# A minibinder against a Wizardvirus RES domain-containing protein

The target, a RES domain-containing protein from Wizardvirus: MRMTGLMHFAPRLVRFDRDRRYTQPGPGTFEKPKGFWVSVTGPDDWPEYCLPEFNGMRPEARLRHAHNVTLAPGANVLRLDDVADMLEFHRTYAGPSDFDLRYHPNERDQWGIDWRVVAAEYAGIVIAPYQWSMRLSASWYYTWDCASGCVWDLDAIAAVEPCWLPALPAGVPA

The starting binder, 77 residues long: MTKREKENIKAPEYLDKTMKLVEKLDDDPEGVNLDEIANEIKELIDEVEKTGIAQPLLSILRLFLKEVEEKIEEKSQ

Folding the sequences together gives this model.
Amino acid sequence: MRMTGLMHFAPRLVRFDRDRRYTQPGPGTFEKPKGFWVSVTGPDDWPEYCLPEFNGMRPEARLRHAHNVTLAPGANVLRLDDVADMLEFHRTYAGPSDFDLRYHPNERDQWGIDWRVVAAEYAGIVIAPYQWSMRLSASWYYTWDCASGCVWDLDAIAAVEPCWLPALPAGVPA
Amino acid sequence: MTKREKENIKAPEYLDKTMKLVEKLDDDPEGVNLDEIANEIKELIDEVEKTGIAQPLLSILRLFLKEVEEKIEEKSQ
């Protein structure tokens, strides 16, 4: 199935460098993969995350440079669609950090993700819809801001094309 | 700044504080002030509980506190 609705937002126009290479971290509390991050248009996407009514920064600055991101045909990007997918992903790729070895040595469900192992098998990962129920139980997901993903093998990206979006998406709840 | 943005900035900071306390204990286990470390851990637990920020760190903090309290009791024997 082809992934659609992928976007990249930046405060400055992105110069996409297809030749950039990323080194992934091992497991750690709050540890996320390194790569080119994309928002998945829909509920809890990056524009919706950026709707702070009272934070003193205008959302328009964060959304100033929007880009449509198109994956290559047959891109090897993993999609997690629901809690069951996330639990299976965690079970498969969990690894202990030094903290886990000291405090949770037999509690795999408390471990983070070994992103090096994931990156050996996939070019990226996309998690959408945003899985609110997993936010407090999967430490690696706690800092995953919105319905989003990360692509670290940039050959999986066919195009990154600037586009214009309103500063605040129409119809998105405040 | 939204609550979610504060959480995403503050959670790594709380983790860093925790890591530094573990390092302090490990780097000088005989000379470090264990009561001071225990109090710093308790303050961090209180902050996490009060703010709700970095909740996944609580189990680590509580186990770390248990470790330090056991060392304090060992020295009192």
């Amino acid at each position: 199935m082809r992934m659609t609705g992928l976007m990249h937002f930046a405060p400055r126009l992105v110069r996409f460098d297809r030749d950039r290479r990323y080194t992934q971290p091992g497991p750690g509390t709050f540890e996320k993969p390194k790569g080119f991050w994309v928002s998945v248009t829909g509920p809890d996407d990056w524009p919706e995350y950026c709707l702070p009514e009272f934070n003193g920064m205008r959302p328009e600055a964060r959304l100033r440079h929007a880009h449509n991101v198109t994956l290559a045909p047959g891109a090897n990007v993993l999609r997690l669609d629901d809690v069951a997918d996330m639990l299976e992903f965690h079970r498969t790729y969990a690894g202990p950090s030094d903290f886990d070895l000291r405090y949770h040595p037999n509690e795999r469900d408390q471990w983070g993700i070994d992103w090096r192992v994931v990156a050996a098998e996939y070019a990226g990962i996309v998690i959408a819809p945003y899985q609110w129920s997993m936010r407090l139980s999967a430490s690696w997901y706690y800092t995953w801001d919105c319905a989003s993903g990360c692509v670290w093998d940039l050959d999986a990206i066919a195009a990154v094309e600037p586009c214009w979006l309103p500063a605040l998406p129409a119809g998105v709840p405040a | 700044m939204t609550k979610r943005e504060k959480e995403n900035i503050k959670a790594p900071e709380y983790l860093d504080k925790t890591m530094k306390l573990v390092e302090k204990l490990d780097d000088d286990p005989e000379g470090v002030n264990l009561d001071e470390i225990a109090n710093e851990i308790k303050e961090l637990i209180d902050e996490v509980e009060k703010t709700g920020i970095a909740q996944p760190l609580l189990s680590i903090l509580r186990l770390f506190l248990k470790e330090v309290e056991e060392k304090i009791e060992e020295k009192s024997q």

The binder meets the target mainly through its first and third helices. One end of the site holds target Y49, R62, R135 and D145, the middle offers the rings of F30 and Y142, and the other end presents F99, R102, Y103 and H104. All structures and changes in binding described here are computed, not measured.

## The two ends of the site

What happens with L63G, which removes a third-helix leucine resting against target Y103? The variant is predicted to bind far better and becomes the best design so far. G63 only grazes Y103, but binder V22 now meets that ring, and binder S59 rests on target H104 and hydrogen-bonds to E107. Removing bulk may let the neighbours settle closer.

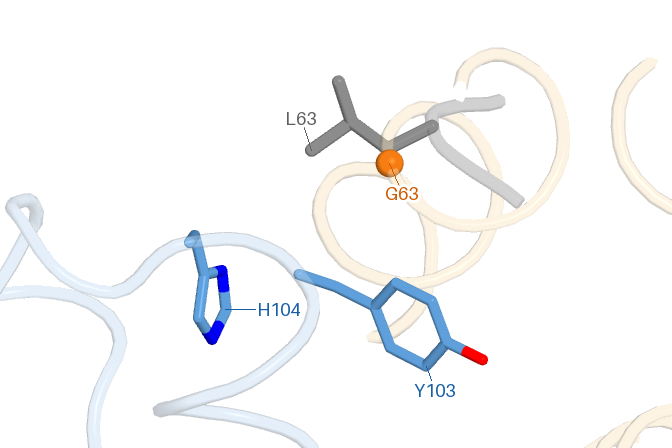
L63G beside target Y103 and H104, with the old side chain gray, the new one orange and target residues blue. These views use one predicted model apiece and draw its polar contacts as dashes; a bond that most other predictions lack is treated as absent in the text.

Binder R4, in the first helix, lies against target Y49, W132 and the like-charged R135, and hydrogen-bonds to Y130 and the D145 backbone. What does R4W do? It is predicted to be neutral and is not kept. Tryptophan contacts only Y49, while binder K3 moves against Y49 and W132, perhaps compensating.

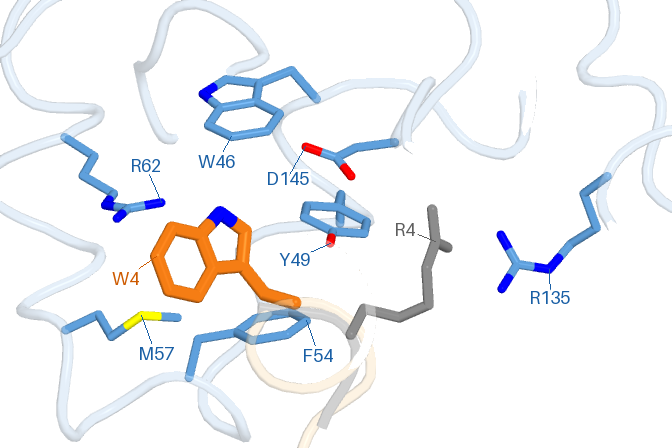
R4W among target residues including Y49, R135 and D145.

Does it matter if E5D shortens the acid that forms a salt bridge with target R62? The prediction hardly moves, so E5 stays. Aspartate keeps the bridge and hydrogen-bonds to target Y49, a gain possibly offset by the negative charge of target E53 nearby.

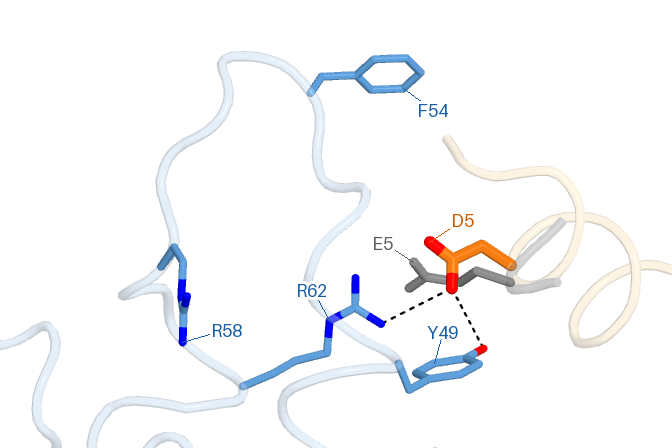
E5D with target Y49, F54, R58 and R62.

What about E5I with F64D, replacing both that acid and a third-helix ring lying on target Y103? This variant is expected to be a far weaker binder and is dropped. It cannot be placed reliably on the target. Putting a charge into an aromatic contact may be costly, but the two replacements cannot be judged separately.

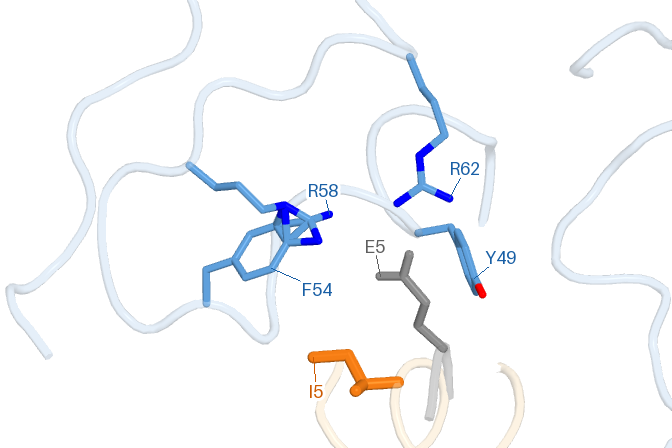
E5I with target Y49, F54, R58 and R62.

## Along the aromatic surface

First-helix L15 touches target T29 and F30, while binder G63 skims target Y103. How do L15I and G63V fare together? They come out far behind in the prediction, with no dependable bound arrangement. Both new side chains branch near the backbone, which helices tend to dislike, and valine restores bulk at position 63; either could contribute.

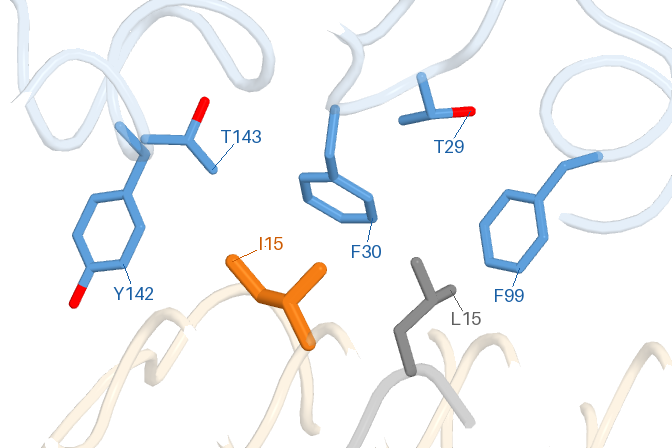
L15I with target T29, F30, F99, Y142 and T143.

Binder D26, late in the first helix, pairs with target R102. What follows when D26E lengthens it by one carbon? The replacement is predicted to be strongly deleterious. The salt bridge survives, but target Y103 loses its packing with binder I60 and its hydrogen bond to binder E67. The longer acid may push this end out of register.

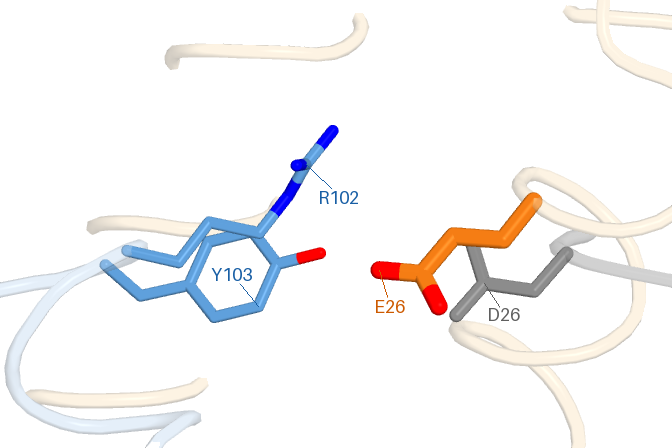
D26E beside target R102 and Y103.

First-helix N8 hydrogen-bonds to target Y49 and D145, and the backbone of binder loop residue A54 bonds to target Y142. What do N8R and A54V bring? The pair is predicted to bind worse. R8 reaches target W132, R135 and the D145 backbone, while V54 trades its bond for contact with target F30, which binder A11 and P56 lose. Repulsion from R135 or crowding at F30 could be responsible.

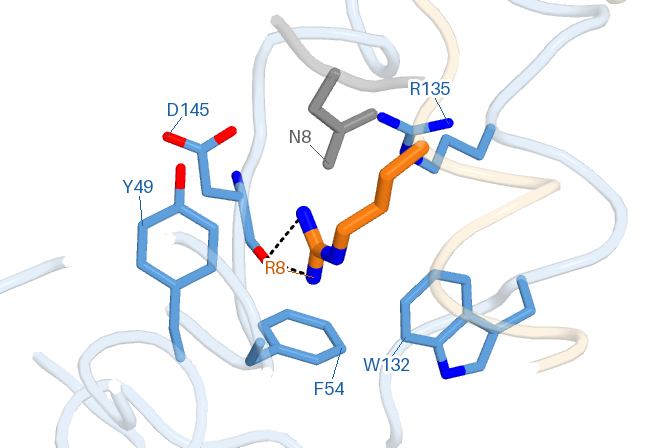
N8R with target Y49, F54, W132, R135 and D145.

Third-helix E67 bridges to target R102 and both touches and hydrogen-bonds to Y103. How does E67D compare? It is predicted to be harmful, so the best design so far still carries only L63G. Aspartate merely brushes Y103 and seems too short to make either bond.

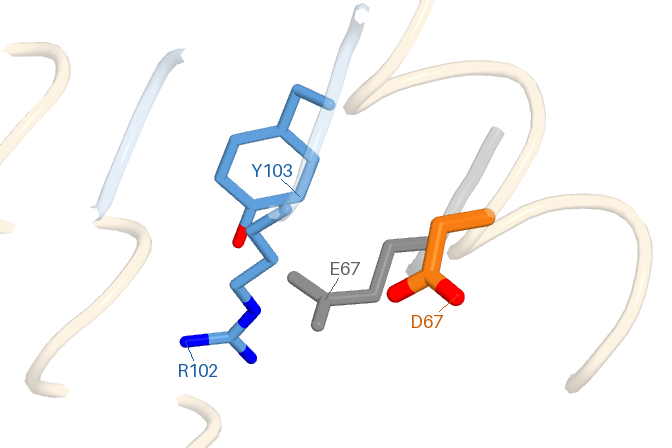
E67D beside target R102 and Y103.

## The face of the first helix

Suppose E5Y replaces the partner of target R62 while V22I enlarges the side chain on target F99 and Y103: what then? Predicted binding is about the same, and neither is kept. Y5 turns to target F54, N55 and G56, and I22 holds the same two rings. Binder A11 and L15 lose target F30, so gains and losses may cancel.

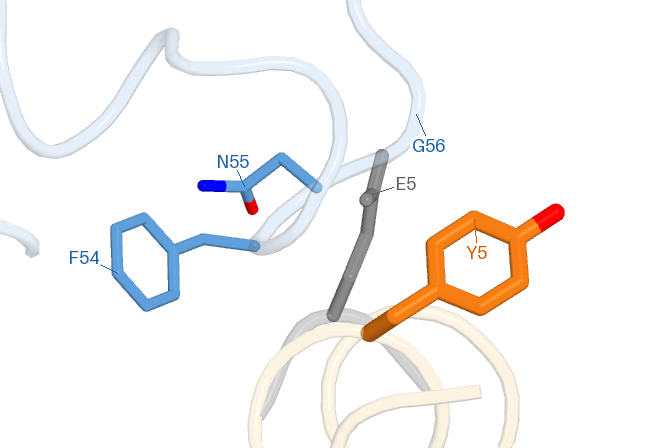
E5Y with target F54, N55 and G56.

Binder P12 has no lasting contact with the target. Does P12F make a difference? It is predicted to be beneficial and is carried forward. F12 lies against target F30 and T143, and binder E5 gains contacts with target Y49. The ring probably fills unused space, and removing proline may also steady the helix.

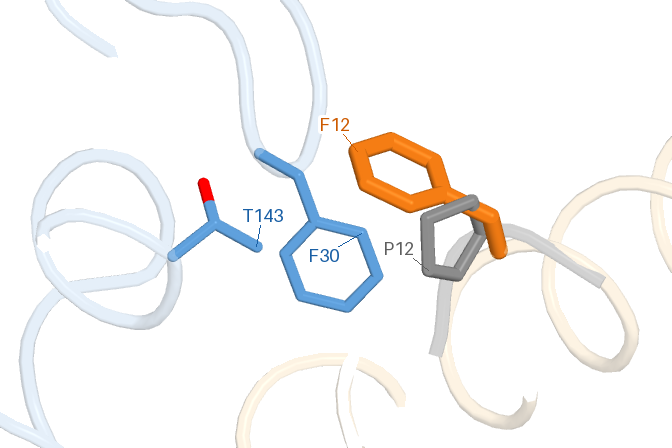
P12F beside target F30 and T143.

Binder E5 now meets target Y49 and R62, and binder M19 rests on target F99. What comes of E5D with M19K? The pair comes out ahead in the prediction, and both join the best design so far. D5 adds a hydrogen bond to Y49, despite lying near target D145, and K19 still rests on F99. The earlier neutral result for E5D hints at a role for M19K, but the background has changed, so the credit is uncertain.

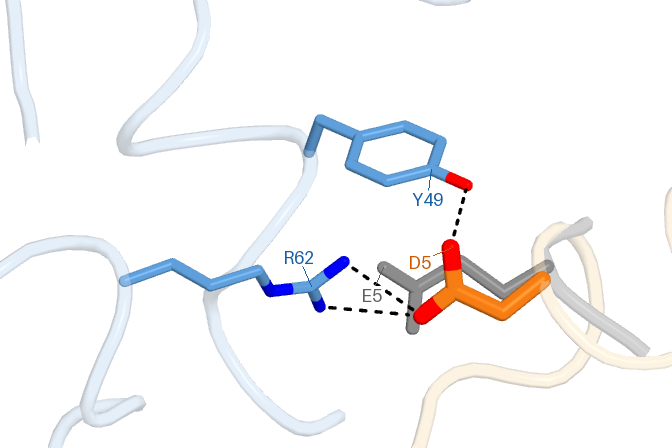
E5D beside target Y49 and R62.

What if K19E reverses the charge lying on target F99? The replacement is predicted to be harmless but brings no gain, so K19 remains. Glutamate touches the same ring, suggesting that this contact uses the side chain's carbon stem whatever the charge at its tip.

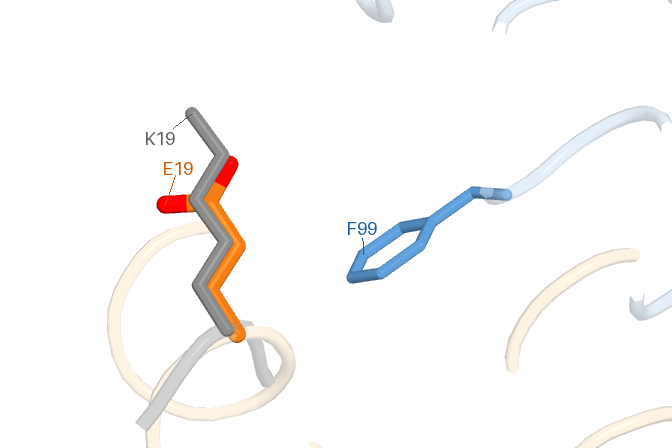
K19E beside target F99.

## Around target H104 and the rim

Binder D5 engages target Y49 and R62, while third-helix S59 hydrogen-bonds to target H104 and E107. How does a trial of D5R with S59R turn out? The variant is expected to be a weaker binder and is set aside. R59 forms salt bridges with target D100 and E107, but R5 faces R62 with a like charge, and binder R4 loses a salt bridge to target D145. Repulsion may outweigh the gains, though neither replacement is tested alone.

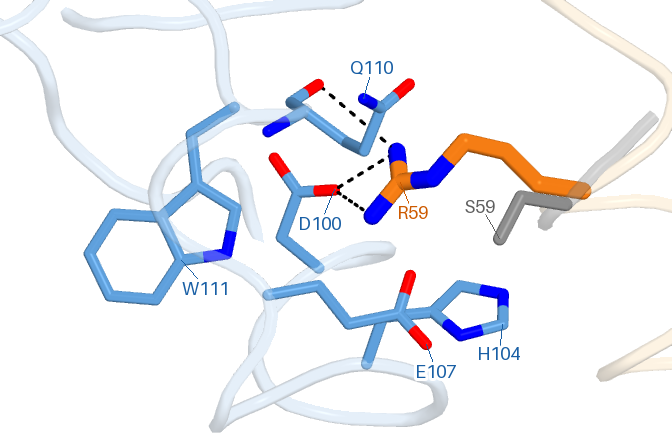
S59R with target D100, H104, E107, Q110 and W111.

Third-helix I60 nestles among target F99, Y103 and H104. What does the polar replacement I60Q do there? It is predicted to bind worse, and I60 stays. Glutamine hydrogen-bonds to target T29 and D100 but leaves Y103, which also loses its bond to binder E67. The new bonds probably do not repay the cost of taking an amide out of water.

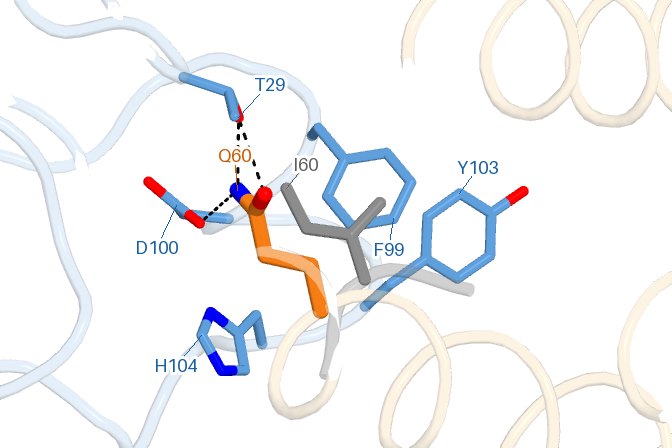
I60Q with target T29, F99, D100, Y103 and H104.

First-helix L25 makes only glancing contact with target R102. What is the effect of L25D? It is predicted to be very harmful and is not kept. D25 finds no stable partner, and distant binder R4 loses contacts with target Y130, R135 and D145. Local contacts do not explain this; the leucine may support the binder's own fold.

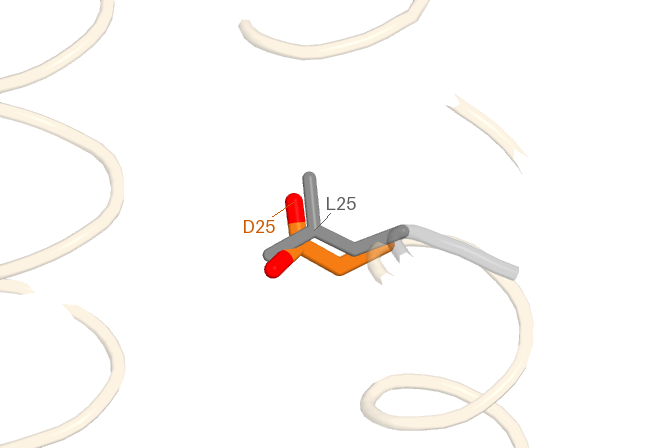
L25D, with no target residue close enough to be drawn.

## What the target asks of a binder

The best design overall carries E5D, P12F, M19K and L63G. It is predicted to bind far better than the start, with a confidently modelled interface.

Its sequence: MTKRDKENIKAFEYLDKTKKLVEKLDDDPEGVNLDEIANEIKELIDEVEKTGIAQPLLSILRGFLKEVEEKIEEKSQ

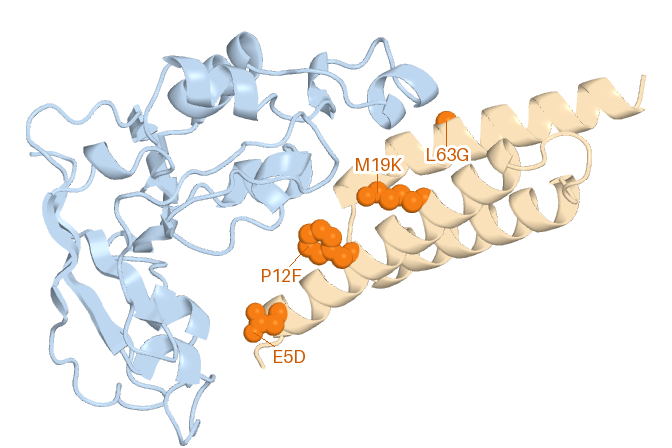
The final complex, with the target pale blue, the binder pale orange and side chains that differ from the start as orange spheres.

The predictions favor a binder that covers the target's rings closely. That means an aromatic side chain at binder position 12 against target F30, alongside binder A11, L15 and P56, and nonpolar side chains at binder positions 22, 60 and 64 around target Y103. Glycine at binder position 63 gives the largest predicted gain, apparently by leaving room.

Around this core, the predictions favor acids of matched length: binder D26 and E67, both paired with target R102. At the opposite end, binder R4, D5 and N8 make polar contacts with target Y49, R62, Y130 and D145, although binder positions 4 and 5 tolerate some variety and position 19 accepts either charge.

The predictions disfavor glutamine at binder position 60 and aspartate at 25. Less certainly, since the evidence comes from paired replacements, they also argue against an acid at 64 and against new positive charge at 5 or 8, beside the target's arginines.